Shaping a nanobody for Immunity protein 10

The target is Immunity protein 10 from Burkholderiales, or possibly one domain of it: MSTFEFHANCVVTQDPNCEGHLVGFADQDAAQIYLMLQRAYEYDEQDRELGMDTYYVEWCNQENSGYGGIRQFSLHRNLAELVFDPDVSAELDGLHQVSISFELDENQFELLKQALQKIFENSDCLKI

The starting binder is a 112-residue nanobody: EVQLVESGGGLVQAGGSLRLSCVASGISSSLIIAAWYRQPPGNERDWVATIFADFTKYADSVKGRFTVSRDNAKNTLYLQMNSLEPEDTATYYCWDLRGHIWGQGTLVTVSS

In silico complex, binder last:
Amino acid sequence: MSTFEFHANCVVTQDPNCEGHLVGFADQDAAQIYLMLQRAYEYDEQDRELGMDTYYVEWCNQENSGYGGIRQFSLHRNLAELVFDPDVSAELDGLHQVSISFELDENQFELLKQALQKIFENSDCLKI
Amino acid sequence: EVQLVESGGGLVQAGGSLRLSCVASGISSSLIIAAWYRQPPGNERDWVATIFADFTKYADSVKGRFTVSRDNAKNTLYLQMNSLEPEDTATYYCWDLRGHIWGQGTLVTVSS
Repeated sequence: MSTFEFHANCVVTQDPNCEGHLVGFADQDAAQIYLMLQRAYEYDEQDRELGMDTYYVEWCNQENSGYGGIRQFSLHRNLAELVFDPDVSAELDGLHQVSISFELDENQFELLKQALQKIFENSDCLKI
Repeated sequence: EVQLVESGGGLVQAGGSLRLSCVASGISSSLIIAAWYRQPPGNERDWVATIFADFTKYADSVKGRFTVSRDNAKNTLYLQMNSLEPEDTATYYCWDLRGHIWGQGTLVTVSS
């Protein structure tokens, strides 16, 4: 089974280094479970040649990471459901699906939506 | 390769303050998702605070007295501890969540 669920007591929508767009979900009690998405503001030619000119995904450990490969990201008011392509799933310790519950006020949810739209710019996986 | 080194511990009177530092070295460490834990003498390691990007959260026992922060340019995590109590006596550990690495700890002793 490669499906996982957790409640994110921590949802972040800003990169503290101001180097791009960031969205993070974490179970904050011990900070042991997290999903992090990043997208740079700009890509150089080396990034394009290496296939790194898209969003980055990291799951619970920086060694569990890859570029692109989210088949579908479904965003609901209090739930995000992600399905990964098999190739990226292999890079994410076999994760095929994750469901993330959270509680955000209207302003926080709007910020999350906007950040995800930036993360998935030029990608067709985001479903709101 | 990735290593965390805590510092800033010592002996302080109750009501005093200390600032702990955790410096990460190595190729992949960023401390963007990190935590402080503490182990009181003869007890288990307890969670103190977490930082994820700009988000912070604290254990109830330290809320309002402790502040975690990060200096990305120095790859350093800080724990500012104010209004210290004897019950805060412990070895304080830094935890890099992305790398799954513990530091070696720094001892804080609060005397009455």

The site spans several target strands and loops. The strands offer the largely nonpolar C10, V12, L22, A26, Y34 and M36, plus acidic E58, while the loops contribute P16, D29, A31 and C60 to Q62. The nanobody reaches them mainly through its binding loops, CDR1, CDR2 and CDR3. Numbering is sequential along each chain, with no antibody scheme. All structures and outcomes here are computed, not measured. Each step mutates the best binder so far, called the reference.

Step 1. Claim: I32L/I33F/A34M makes a better binder. In CDR1, I32 touches target P16, I33 touches target Y34, and A34 has no steady partner. Agree or disagree?

Prediction: Agree, it binds better and becomes the reference. L32 adds target L22 and F33 adds target M36, while M34 stays unengaged. Fuller hydrophobic coverage probably helps, though no single mutation can take the credit.

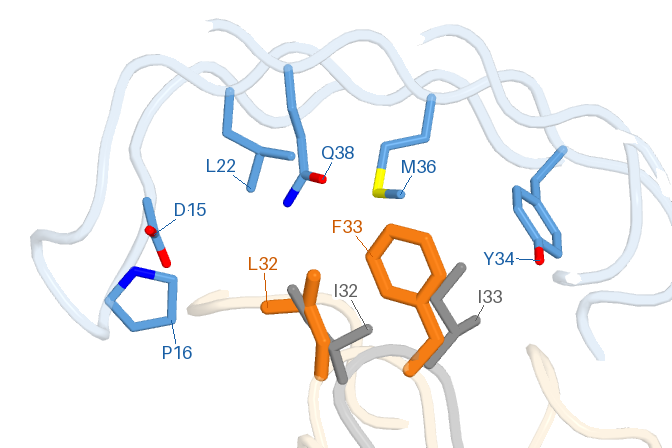
I32L and I33F near target P16, L22, Y34 and M36, with old side chains gray, new ones orange and target residues blue. Each close-up shows one of several predicted models, with close polar atoms joined by dashes; the text goes by what most predictions agree on, which may be fewer bonds.

Step 2. Could F33P, replacing the ring that rests on target Y34 and M36, boost affinity?

Prediction: No, it likely reduces binding sharply. No reliable bound arrangement emerges. Proline has little reach and constrains the backbone, either of which could spoil the fit.

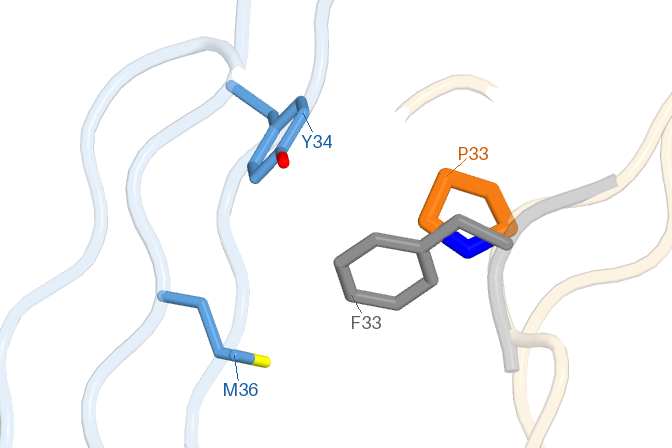
F33P overlaid on the reference pose, beside target Y34 and M36.

Step 3. A colleague thinks K57R/L97V weakens binding. K57 in CDR2 currently touches target Q28, and L97 in CDR3 grazes target Y34 and C60. Is the colleague right?

Prediction: No, it binds more strongly, and both mutations carry forward. R57 keeps target Q28, reaches N9 and forms a salt bridge with D29. V97 settles against target Y34, and binder F33 picks up target Q28. The charge pair, a neater fit for valine, or both may explain the gain.

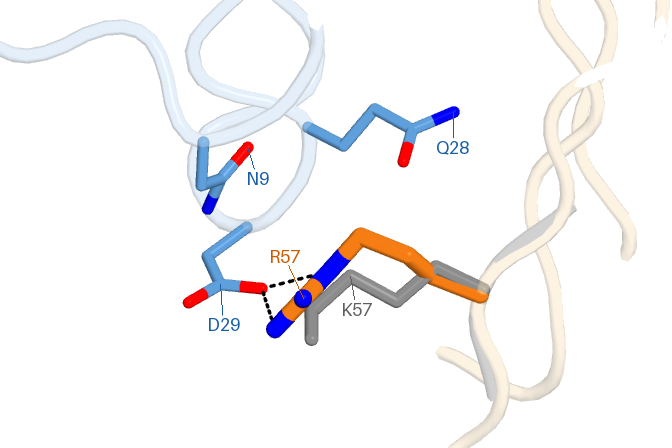
K57R with target N9, Q28 and D29.

Step 4. Would G99R/H100N hurt how the binder sticks? In CDR3, G99 brushes target Q62, while H100 hydrogen-bonds to the backbone of target C60 and leans on N61.

Prediction: Yes, it is expected to hurt badly. R99 gains nothing and N100 has no steady contact. The binder shifts, separating its F33 from target Q28 and its R57 from target N9. Losing histidine's hold and losing glycine's flexibility are both plausible causes.

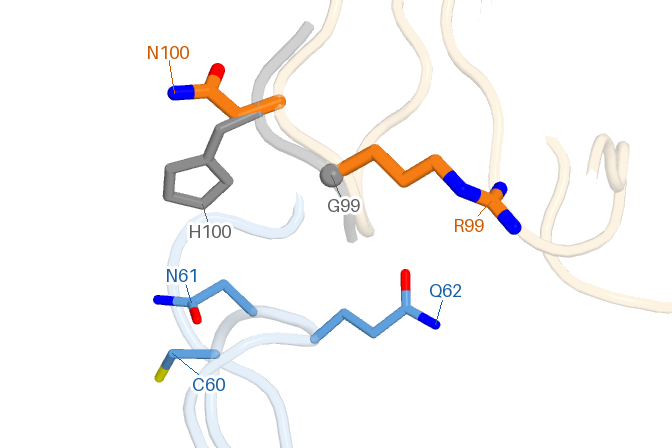
G99R and H100N beside target C60, N61 and Q62.

Step 5. What is the effect of F33G/A53E on affinity? F33 lies against target A26, Q28 and Y34, and A53 in CDR2 against target V12 and P16.

Prediction: Affinity decreases greatly. The binder cannot be placed with confidence. Glycine removes a hydrophobic side chain and glutamate brings charge to a nonpolar patch, so either could be responsible.

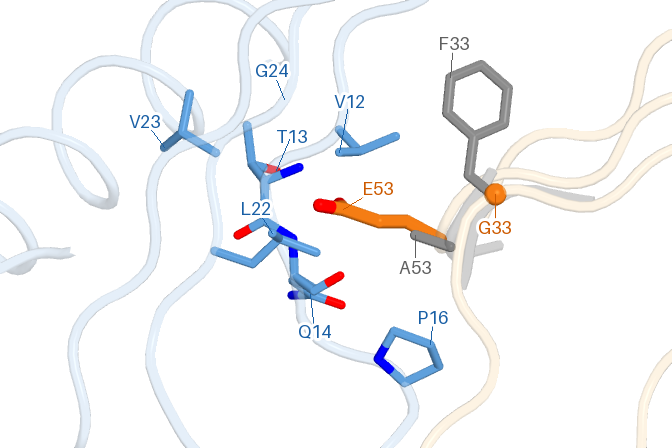
F33G and A53E laid onto the reference pose, with target V12, P16, L22 and G24.

Step 6. Is the binder improved by R98W? R98 in CDR3 rests on target M36, forms a salt bridge with E58 and shares a backbone-to-backbone hydrogen bond with Q62.

Prediction: It appears not; binding becomes far worse. The modelled complex is uncertain. Tryptophan cannot replace the charge pair, and its rigid ring may fit poorly where a flexible chain lies.

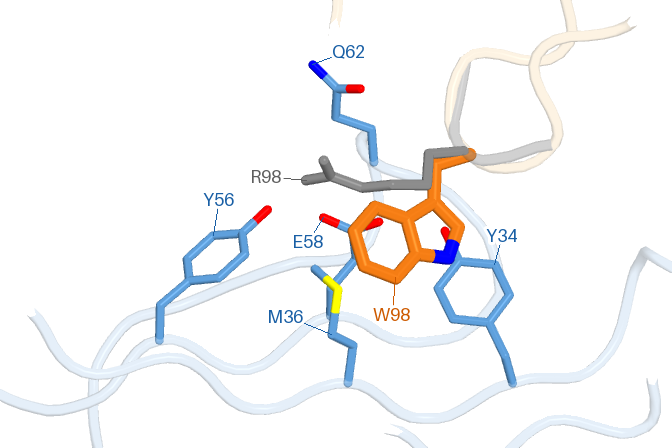
R98W superimposed on the reference pose, near target M36, E58 and Q62.

Step 7. Claim: F33M/F52S/V97R beats the reference. F33 and V97 both touch target Y34, and F52 in CDR2 covers target C10, V12, G24, A26 and M36. Agree or disagree?

Prediction: Disagree; it binds much worse. No convincing complex forms. Serine probably leaves the nonpolar strands uncovered, and arginine puts charge at a hydrophobic contact, but the three mutations cannot be judged separately.

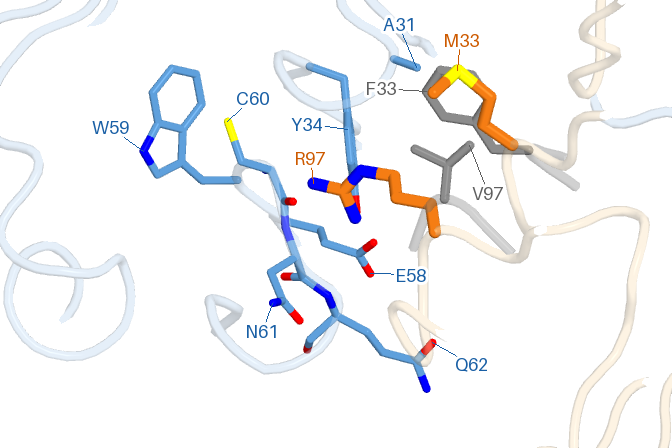
F33M and V97R overlaid on the reference pose, with target A31, Y34, E58 and C60.

Step 8. Could R98L strengthen binding? It replaces the arginine that engages target M36, E58 and Q62.

Prediction: No, binding likely drops steeply. The binder's placement is unreliable. Since leucine fares poorly just as tryptophan does, the missing salt bridge looks a better explanation than bulk alone.

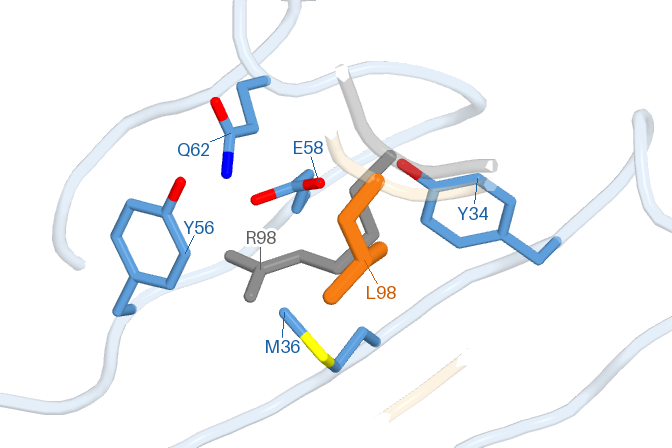
R98L with target Y34, M36, E58 and Q62.

Step 9. Is it true, as a colleague suspects, that I51V/G99I binds more poorly? I51 in CDR2 only skims target Q28, as G99 does target Q62.

Prediction: Yes, it binds less well. V51 has no steady partner and I99 still just skims target Q62. Binder W47 and V97 gain target D29 and A31 respectively, while F33 loses target Q28. These mixed changes do not explain the decline.

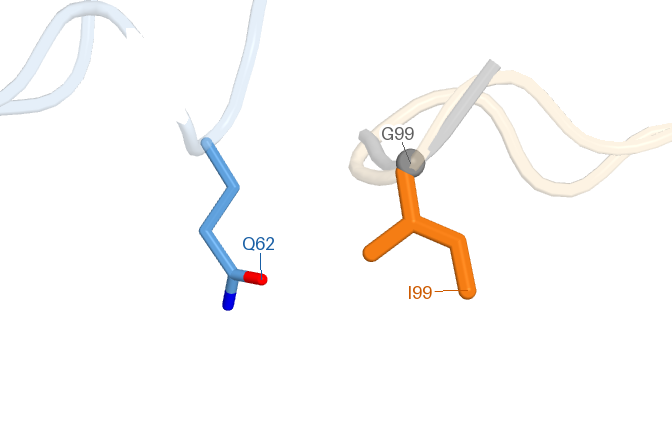
G99I beside target Q62.

Step 10. Would T56Y/R98L/G99N hurt binding? T56 in CDR2 has no lasting contact, R98 holds target M36, E58 and Q62, and G99 lightly meets that same Q62.

Prediction: Yes, it should hurt severely. There is no trustworthy structure to inspect. R98L causes a large predicted loss alone, so this says little about the other two mutations.

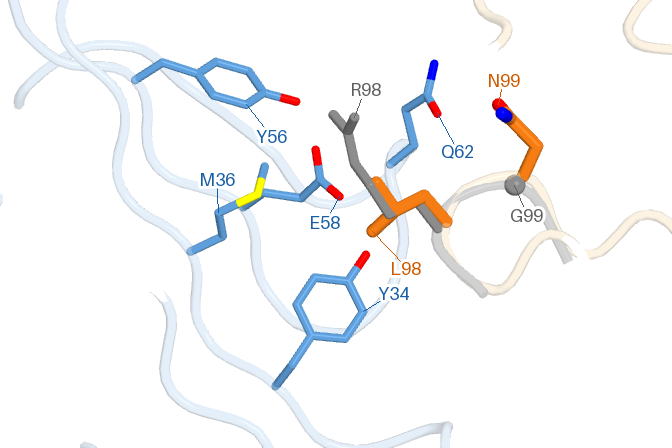
R98L and G99N laid onto the reference pose, near target M36, E58 and Q62.

Step 11. How does F33W/F52Y/R98D affect affinity? F33 sits on target A26, Q28 and Y34, F52 spreads over the strands around target V12, and R98 pairs with target E58.

Prediction: Affinity falls a long way. The binding geometry is unresolved. Aspartate would probably repel target E58, and the enlarged rings may crowd the interface, though their share is unknown.

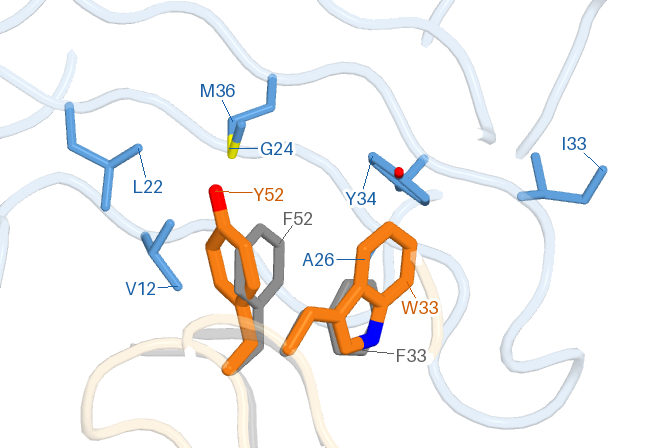
F33W and F52Y superimposed on the reference pose, with target V12, G24, A26, Y34 and M36.

Step 12. Does A53R improve the binder? The alanine's methyl group nestles against target V12 and P16.

Prediction: It appears not; binding worsens greatly. No dependable pose is found. Together with the earlier variant carrying glutamate here, this suggests a tight nonpolar spot that is unsuited to long, charged side chains.

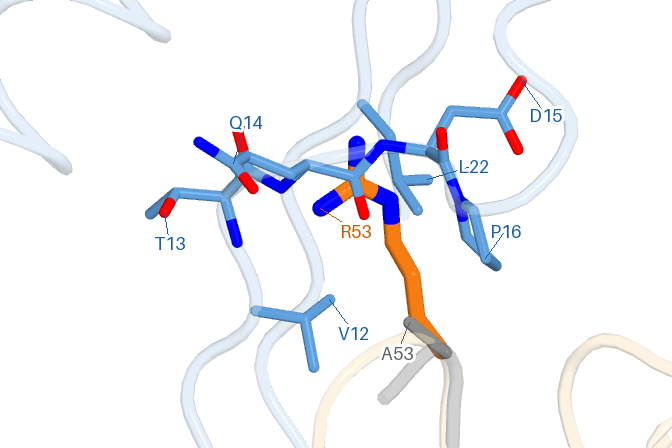
A53R overlaid on the reference pose, beside target V12, Q14, D15 and P16.

Step 13. Claim: F33L, replacing the ring that meets target A26, Q28 and Y34, outperforms the reference. Agree or disagree?

Prediction: Agree, it binds better and is the new reference. L33 touches target A31 and Y34. Binder L32 gains target M36, and framework W47 gains target D29 and A30, while binder T50 and R57 release target Q28 and R57 also leaves target N9. The smaller hydrophobic side chain may let its neighbours seat more comfortably.

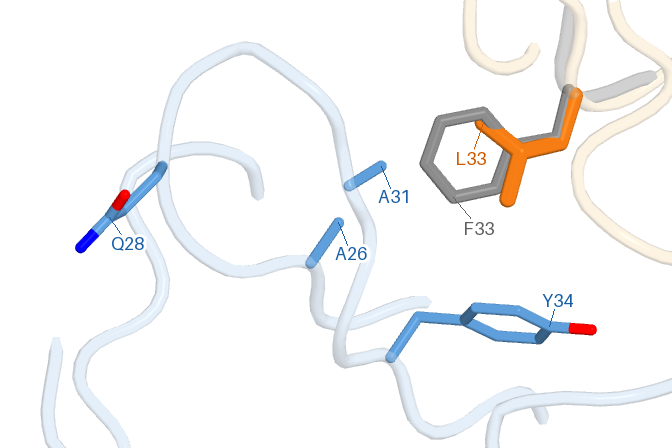
F33L with target A26, Q28, A31 and Y34.

Step 14. Could F52L/R57K/H100N raise affinity? F52 covers target C10, V12, G24, A26 and M36, R57 pairs with target D29, and H100 now hydrogen-bonds to target C60 and N61.

Prediction: No, it likely reduces binding. L52 retains only target C10 and V12, K57 trades the salt bridge for target N9 and Q28, and N100 disengages. Binder V97 also loses target A31. New contacts from binder F55 to target V12 and binder W95 to target Q32 apparently fail to offset these combined losses.

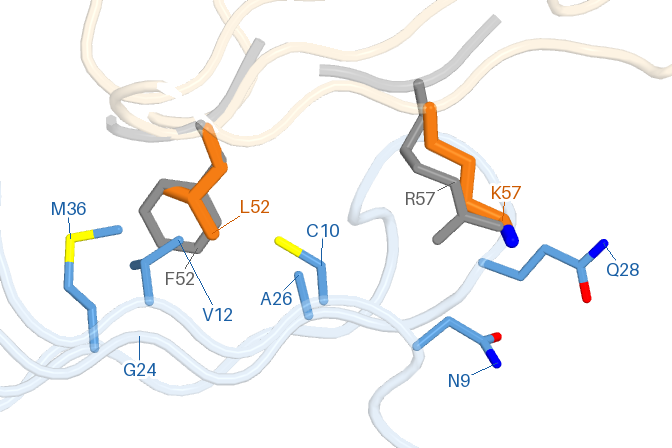
F52L and R57K with target N9, C10, V12, A26, Q28 and M36.

Step 15. A colleague expects D54Y/R98Y to bind more poorly. D54 in CDR2 grazes target P16, while R98 engages target M36, E58 and Q62. Does that expectation hold?

Prediction: Yes, by a wide margin. The model cannot settle on a complex. Tyrosine at 98 lacks positive charge, like every replacement tried there, which is a likely cause, though D54Y may contribute.

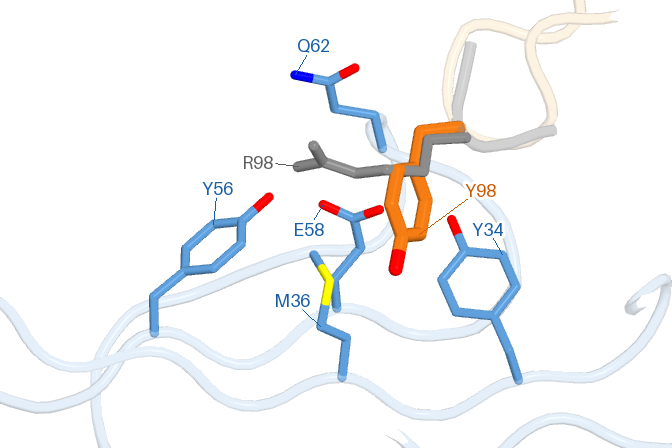
R98Y laid onto the reference pose, near target M36, E58 and Q62.

Step 16. Would H100Y loosen the binder's grip? H100 hydrogen-bonds to the backbone of target C60 and to N61, on which it also rests.

Prediction: Yes, binding is expected to weaken. Y100 only brushes target N61, and binder V97 loses target A31. The longer tyrosine probably cannot put its polar group where histidine makes those bonds.

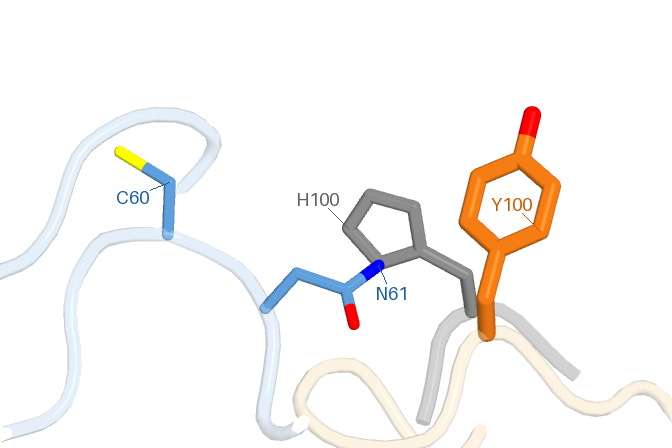
H100Y beside target C60 and N61.

The best design comes from step 13, carries I32L/I33L/A34M/K57R/L97V, and is predicted to bind far better than the start, with a confidently modelled interface: EVQLVESGGGLVQAGGSLRLSCVASGISSSLLLMAWYRQPPGNERDWVATIFADFTRYADSVKGRFTVSRDNAKNTLYLQMNSLEPEDTATYYCWDVRGHIWGQGTLVTVSS

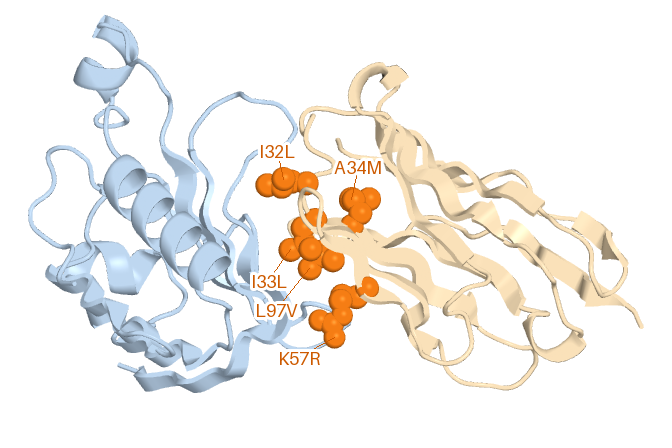
The final complex, with the target pale blue, the binder pale orange and side chains that differ from the start as orange spheres.

For this target, the predictions favor hydrophobic side chains of the right size. Binder position 52 suits phenylalanine, broad enough to cover the strands, while 53 suits a small alanine against target V12 and P16. At 33, leucine is preferred to phenylalanine beside target Y34, the only gain traced to a single mutation. Binder L32 and V97 extend this surface, although both arrive with other changes.

The predictions also favor specific polar partners: arginine at 98 for target E58, histidine at 100 for target C60 and N61 and, less certainly, arginine at 57 for target D29. They argue against proline at 33, long charged residues at 53, and giving up R98 or H100. Shrinking F52 or replacing G99 also looks unfavorable, though that evidence comes only from combined mutations.